# A helical minibinder against a Parcubacteria phosphatase-domain protein

The target is a tyrosine specific protein phosphatases domain-containing protein from the Parcubacteria group.

Target sequence: MLQPLISLICEKLYLGNAAAATDKDIINRYAIKKIFSVTDNWKHRPDERFCADLEIEQKILPISDEPFTGYDKVLVENIFPWIKKGLEAERGVLIHCAAGASRSPSATMAYLVWSGMVSPEDSIVMVLVAHPCAAPDIGVLKSFFKTINSDIPDIDMVEKIFKKRRNQMWWKFLINL

Starting binder: MRRKYSREEIEEFVASIEDPETRRYVERVIAKYARRIGGRVPGQFDNVVELLRRLHDAGDREEIELLAELLDR

The two are predicted to dock like this:
Amino acid sequence: MLQPLISLICEKLYLGNAAAATDKDIINRYAIKKIFSVTDNWKHRPDERFCADLEIEQKILPISDEPFTGYDKVLVENIFPWIKKGLEAERGVLIHCAAGASRSPSATMAYLVWSGMVSPEDSIVMVLVAHPCAAPDIGVLKSFFKTINSDIPDIDMVEKIFKKRRNQMWWKFLINL
Amino acid sequence: MRRKYSREEIEEFVASIEDPETRRYVERVIAKYARRIGGRVPGQFDNVVELLRRLHDAGDREEIELLAELLDR
């Protein structure tokens, strides 16, 4: 039972979960016009009717929460530039996955580096700080960073933070369920 | 997490940290984050203060130290 989660990462760029991405009130409140859905499960993203009704442009990276290959060109030549154009036009952009904990934080970190806004180190800290439920699978983050020719700095330390958060988030959900 | 923190509130938080090592890590994270990230996005500085308060209240000194180490790089 997930409640909507959405965090402002930087000017007009939001990171969230499926519940936020399918919530009309949230979409309207933050003036979101572009949604990047990082999930292979159609139940975890807005459908075409929802997007048409709200005049939302949607792009989908159909991955599970596992390491992937084969999306370098799609991300670097299509999706990331499309996000950048939206932000430059001052349109709200939401990057989301199912829980908002792994795939979409990883995609957001990679986007921030690709755009030249911050270093890999700063992209990770920025997302961890802005979005406390961010706890990516390290292999998923590796896959995203590989598409932009980056390594994960201090990977053992980074993975330790991710695993610690995952354990805390798991317990919090158990208590509230 | 978009709570705003006054200068006085931040100083009170830091002063409340009894362990000198933890206090030094918290001060380092705050200072480095403000310089490198906090001036770029409104509310990002307040977000790091709020996260550090939550980590300290939960006794999670290890994540505070790891964040400081990441920001040293």
């Amino acid at each position: 039972m997930l409640q909507p989660l959405i965090s402002l990462i930087c000017e007009k760029l939001y990171l969230g979960n499926a519940a936020a991405a399918t919530d009309k009130d949230i979409i309207n409140r933050y003036a979101i016009k572009k949604i990047f859905s990082v999930t292979d499960n159609w139940k975890h993203r807005p459908d075409e009717r929802f997007c048409a009704d709200l005049e939302i442009e949607q792009k989908i990276l159909p991955i599970s929460d596992e390491p992937f290959t084969g999306y370098d060109k799609v991300l670097v030549e299509n999706i990331f530039p499309w996000i950048k154009k939206g932000l430059e036009a001052e349109r709200g952009v939401l990057i989301h996955c199912a829980a908002g904990a792994s795939r979409s934080p990883s995609a957001t970190m990679a986007y921030l580096v690709w755009s030249g806004m911050v270093s890999p180190e700063d992209s990770i800290v920025m997302v961890l700080v802005a979005h406390p439920c961010a706890a990516p699978d390290i292999g998923v983050l590796k896959s995203f960073f590989k598409t932009i020719n980056s390594d994960i700095p201090d990977i053992d330390m980074v993975e330790k933070i991710f695993k610690k958060r995952r354990n805390q988030m798991w317990w919090k959900f158990l208590i509230n369920l | 997490m978009r709570r705003k923190y006054s200068r006085e509130e931040i100083e009170e938080f830091v002063a409340s940290i009894e362990d000198p090592e933890t206090r030094r890590y918290v001060e380092r994270v705050i200072a480095k984050y403000a310089r490198r990230i906090g001036g770029r996005v409104p509310g990002q500085f307040d977000n790091v203060v709020e996260l550090l308060r939550r980590l300290h209240d939960a006794g999670d000194r290890e994540e505070i130290e790891l964040l400081a180490e990441l920001l040293d790089r």

The site is mostly helical. One target stretch presents the hydrophobic Val125, Met126 and Val129 beside the acidic Glu121 and Asp122. Another presents Met157, Val158 and Ile161 alongside the basic Lys160, Lys164 and Arg165. A strand from Leu8 to Cys10 and nearby loops complete the surface, which the binder meets chiefly through its second, third and fourth helices.

All structures and effects here come from computationally predicting and rating the complex, not from measurement. Each round tests a mutation on the incumbent, the best design so far.

## Lysine in place of Tyr33

Tyr33, on the binder's second helix, rests against the target's Val125 and Val129. With lysine here, the modelled interaction gets much weaker, and the mutation is dropped. The binder can no longer be placed reliably, probably because a flexible, charged side chain covers two valines poorly compared with an aromatic ring.

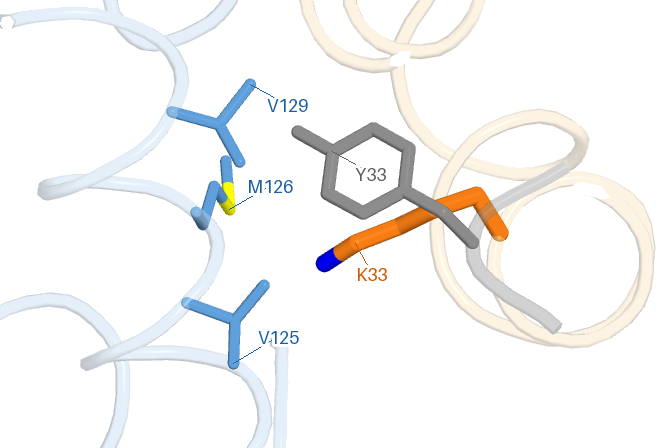
Lysine (orange) in place of Tyr33 (gray), with the target's Val125, Met126 and Val129 in blue. Throughout, dashed lines are the polar contacts of just the one model drawn; a bond that most other predictions lack is treated as absent in the text.

## Methionine in place of Leu70

On the binder's fourth helix, Leu70 touches the target's Val125, Met157 and Val158. Methionine leaves the modelled interaction about as strong as before, so the incumbent stands. The new side chain keeps Val125 and Met157 and trades Val158 for Ile124, suggesting that this patch accepts more than one hydrophobic shape.

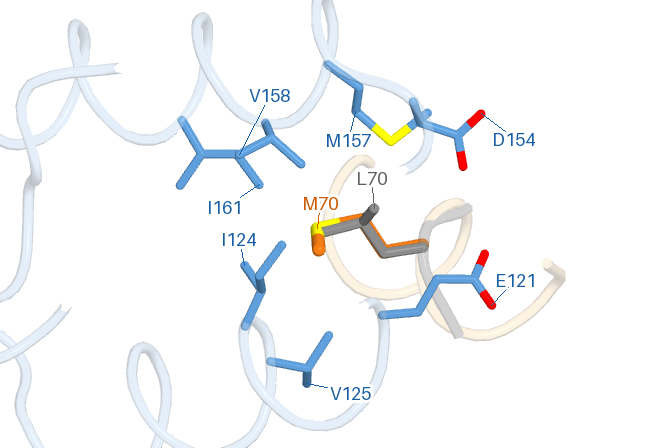
Methionine in place of Leu70, with target residues including Ile124, Val125, Met157 and Val158.

## Methionine in place of Leu66

One turn earlier, the binder's Leu66 lies against the target's Met157, Lys160 and Ile161. The strength of the modelled interaction is essentially unchanged by methionine, and leucine stays. All three partners remain, while the binder's Arg73 picks up the target's Glu121. A nonpolar chain of similar size apparently does the same job.

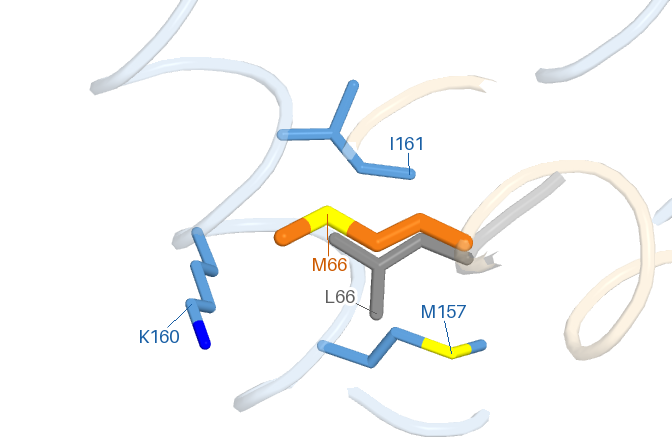
Methionine in place of Leu66, beside the target's Met157, Lys160 and Ile161.

## Leucine in place of Tyr33

This round exchanges the binder's tyrosine over the target's Val125 and Val129 for an aliphatic side chain. The modelled interaction weakens sharply, and tyrosine is retained. As with lysine, no dependable arrangement emerges. Hydrophobicity alone therefore seems insufficient, and the ring's reach, flat face or hydroxyl may be needed.

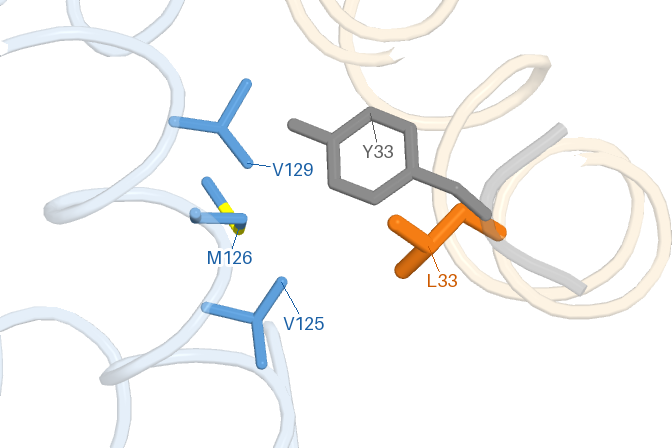
Leucine in place of Tyr33, with the target's Val125, Met126 and Val129.

## Lysine in place of Glu63

Glu63, on the binder's fourth helix, leans on the target's Ile161 and forms a salt bridge with Arg165. Reversing its charge makes the modelled interaction weaker, so glutamate stays. Lysine hydrogen-bonds to the backbone of Ile161, but the bridge is gone, as is another between the binder's Asp60 and the target's Lys164. A positive charge probably suits this basic patch poorly, and added contacts from the binder's Leu70 do not compensate.

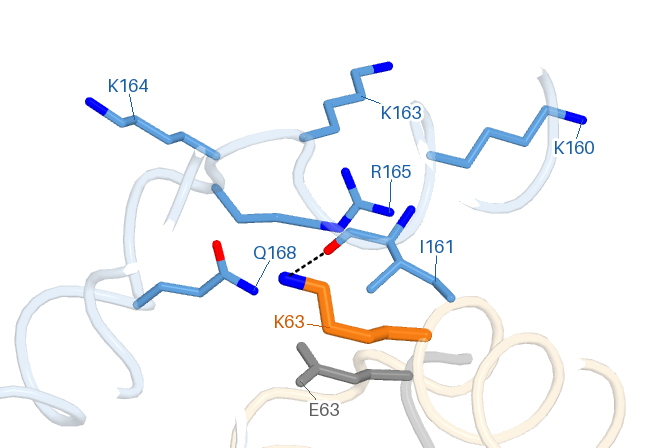
Lysine in place of Glu63, with target residues including Ile161, Lys164 and Arg165.

## Valine in place of Ile30

Ile30, on the binder's second helix, has no consistent partner on the target. Shortening it to valine makes little difference to the modelled interaction, and the starting design remains the incumbent. Valine finds no partner either, which may be why the loss of one carbon is tolerated.

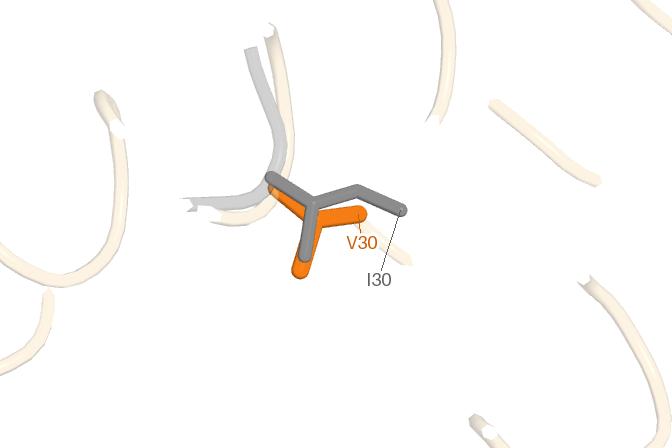
Valine in place of Ile30, with no target residue near enough to draw.

## Leucine in place of Ile37

Further along that helix, Ile37 meets the target's Asp122 and Met126. With leucine, the modelled interaction gets stronger, and this design becomes the incumbent.

Leucine keeps the same partners, while contacts shift elsewhere. Among the changes, the binder's Arg40 and Leu66 reach the target's Met126 and Val158, respectively, and its Gln44 loses a hydrogen bond to the target's Ile9 backbone. Leucine branches farther from the backbone and favors helices more than isoleucine does, which may let the helix settle better.

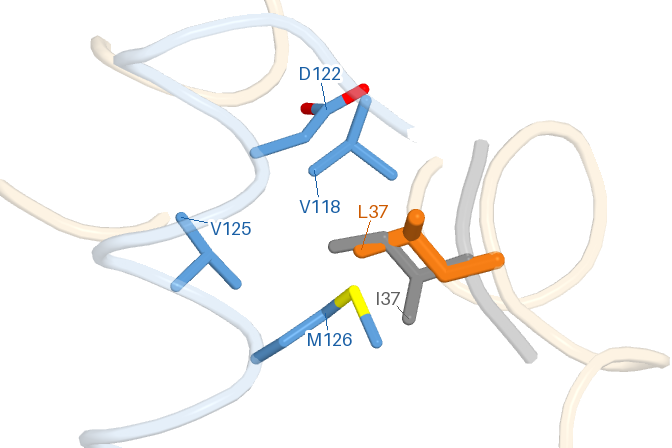
Leucine in place of Ile37, near the target's Val118, Asp122, Val125 and Met126.

## Isoleucine in place of Glu63

Here a nonpolar residue replaces the binder glutamate that touches the target's Ile161 and pairs with Arg165. The result is a much weaker modelled interaction, and the mutation is discarded. Isoleucine contacts only the target's Lys164. Both substitutions at this position remove the bridge to Arg165, pointing to that charge pair as a likely contributor.

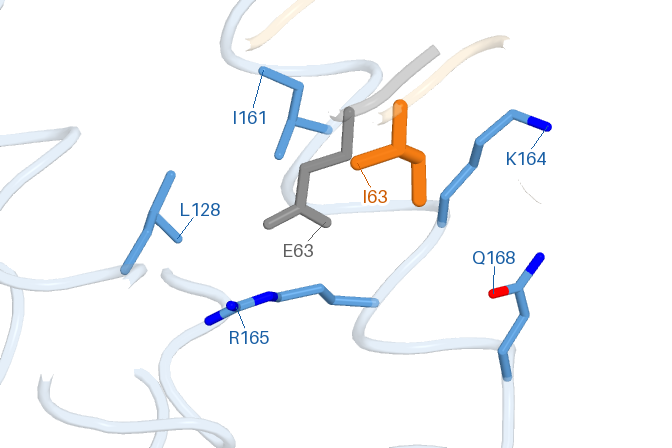
Isoleucine in place of Glu63, with target residues including Ile161, Lys164 and Arg165.

## Aspartate in place of Glu65

Glu65, on the binder's fourth helix, only grazes the target's Met157. Aspartate, with the same charge on a shorter chain, greatly weakens the modelled interaction and is not kept. The binder's placement becomes uncertain. So slight a contact does not explain this, though aspartate's lower helix propensity may play a part.

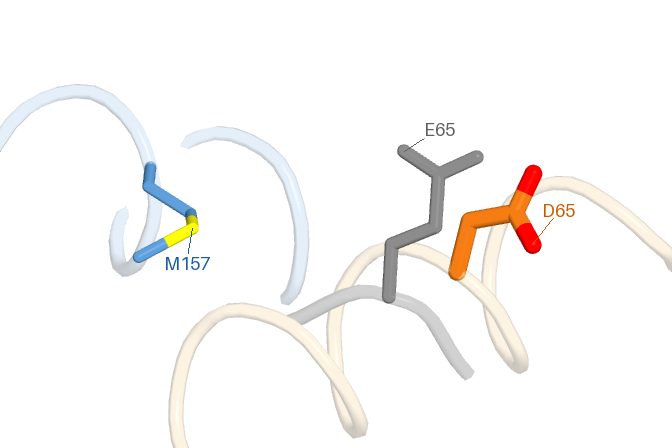
Aspartate in place of Glu65, near the target's Met157.

## Proline in place of Glu69

In the incumbent, Glu69 brushes the target's Asp154 and Met157. The modelled interaction becomes far weaker with proline, so glutamate remains. The prediction offers no trustworthy complex. Proline lacks the amide hydrogen that a helix needs, and it probably distorts the segment carrying the binder's Leu66 and Leu70.

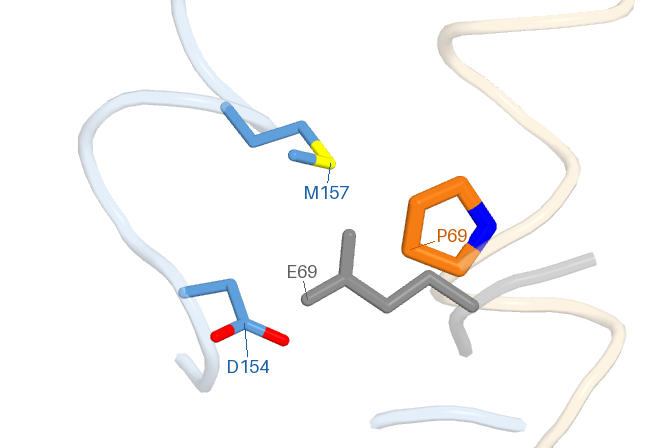
Proline in place of Glu69, with the target's Asp154 and Met157.

## Tyrosine in place of Glu62

Early in the binder's fourth helix, Glu62 forms salt bridges with the target's Lys160 and Lys164. Tyrosine makes the modelled interaction much weaker, and the incumbent holds. The ring lies against the target's Lys160 and Ile161, but this packing seems a poor substitute for a carboxylate between two positive charges.

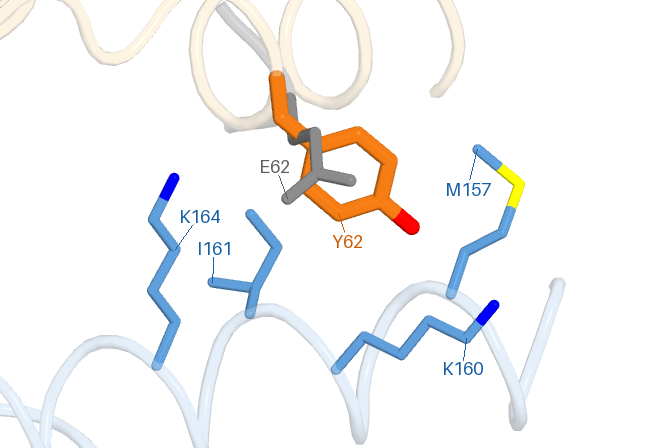
Tyrosine in place of Glu62, beside the target's Met157, Lys160, Ile161 and Lys164.

## Valine in place of Arg40

At the end of the binder's second helix, Arg40 hydrogen-bonds to the target's Met117 backbone and touches Met126. Valine strengthens the modelled interaction and joins Leu37 in the incumbent.

The new side chain nestles against Met117. At the target's Leu8, the binder's Gln44 gains a hydrogen bond to the backbone, while its Val41 loses contact. A compact nonpolar residue may fit here at less cost than a long, charged one, although the rearrangement along the strand could also contribute.

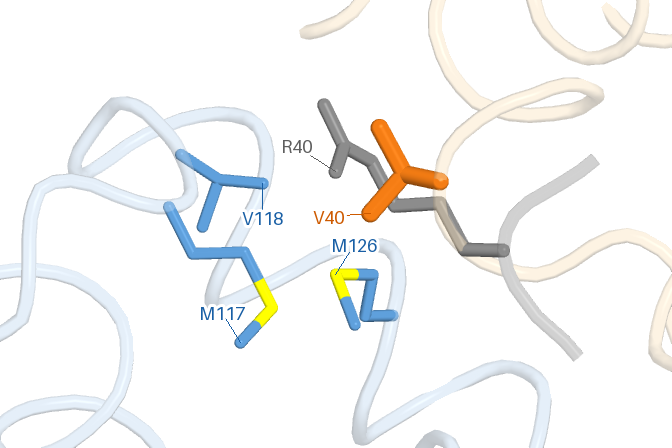
Valine in place of Arg40, near the target's Met117, Val118 and Met126.

## Glycine in place of Lys32

The binder's Lys32 sits next to Tyr33 but makes no lasting contact with the target. On removing its side chain, the modelled interaction gets stronger, and glycine is carried forward with Leu37 and Val40. No contact is gained or lost, so the cause is unclear. Glycine usually destabilizes helices, which makes this a poor basis for a general rule.

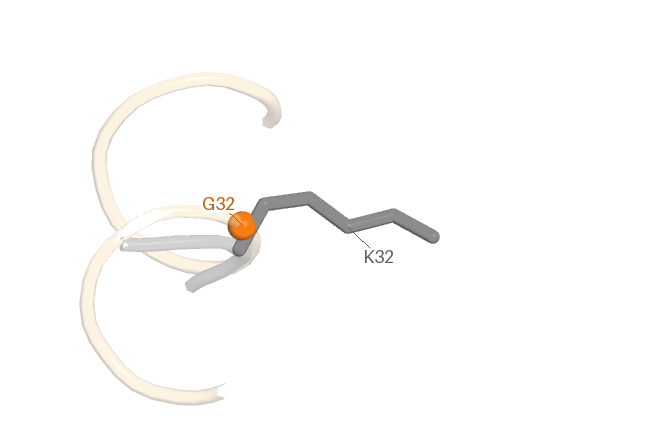
Glycine in place of Lys32, with no target residue close enough to show.

## Arginine in place of Leu70

The binder's Leu70 now sits among the target's Glu121, Ile124, Val125 and Pro153. A far weaker modelled interaction follows when arginine takes over, and leucine is kept. The binder has no well-defined position on the target. Since methionine is tolerated, the likely problem is forcing a large, charged group into a mostly nonpolar patch, even with Glu121 nearby.

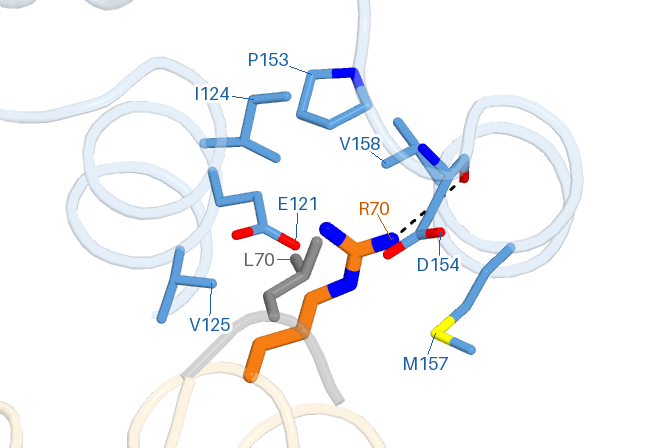
Arginine in place of Leu70, with target residues including Glu121, Ile124, Val125 and Pro153.

## Methionine in place of Leu37

The incumbent's Leu37 touches the target's Asp122, Val125 and Met126. With methionine the modelled interaction gets weaker, so leucine stays. The same partners remain, and the binder's Arg73 even adds a salt bridge to the target's Glu121, so the contacts do not account for the loss. Leucine's advantage over both isoleucine and methionine suggests a preference for its particular shape.

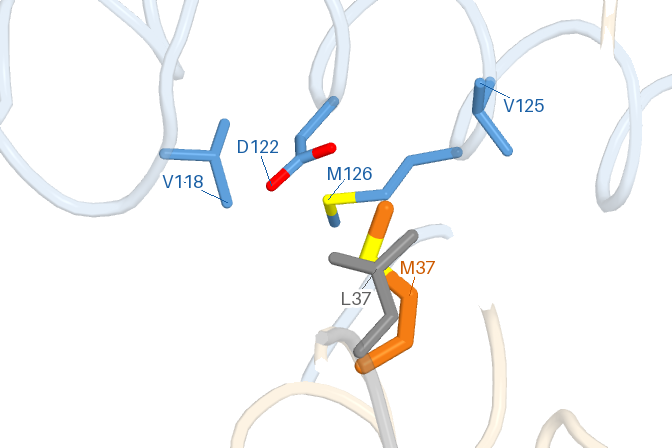
Methionine in place of Leu37, near the target's Val118, Asp122, Val125 and Met126.

## The final design

The best design has glycine in place of Lys32, leucine in place of Ile37 and valine in place of Arg40. Its modelled interaction is much stronger than that of the starting binder, and its interface is predicted with confidence.

Final binder: MRRKYSREEIEEFVASIEDPETRRYVERVIAGYARRLGGVVPGQFDNVVELLRRLHDAGDREEIELLAELLDR

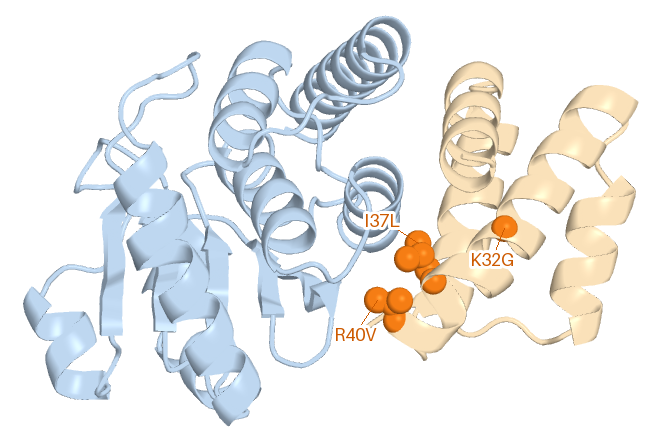
The final complex, with the target in pale blue, the binder in pale orange and the mutated positions as orange spheres.

## What this target wants from a binder

The predictions favor a hydrophobic cover over the target's Val125, Met126 and Val129, extending to Met157 and Ile161. On the binder's second helix, this means tyrosine at position 33 and leucine at 37, with a compact valine at 40 against the target's Met117. On the fourth helix, positions 66 and 70 each accept leucine or methionine. The binder's Val48, Leu51, Leu67 and Leu71 add to the cover, though no round tests them.

Around this center, the predictions favor complementary charge, especially binder glutamates at 62 and 63 facing the target's Lys160, Lys164 and Arg165. The binder's Arg36, Asp60 and Arg73 form further, untested salt bridges with the target's Asp122, Lys164 and Asp154, respectively.

The changes predicted to hurt include losing the tyrosine at 33, putting a positive charge at 70 and giving up either glutamate at 62 or 63. Residues that suit a helix poorly, such as aspartate at 65 or proline at 69, are also best avoided in the fourth helix, even where the side chain scarcely reaches the target.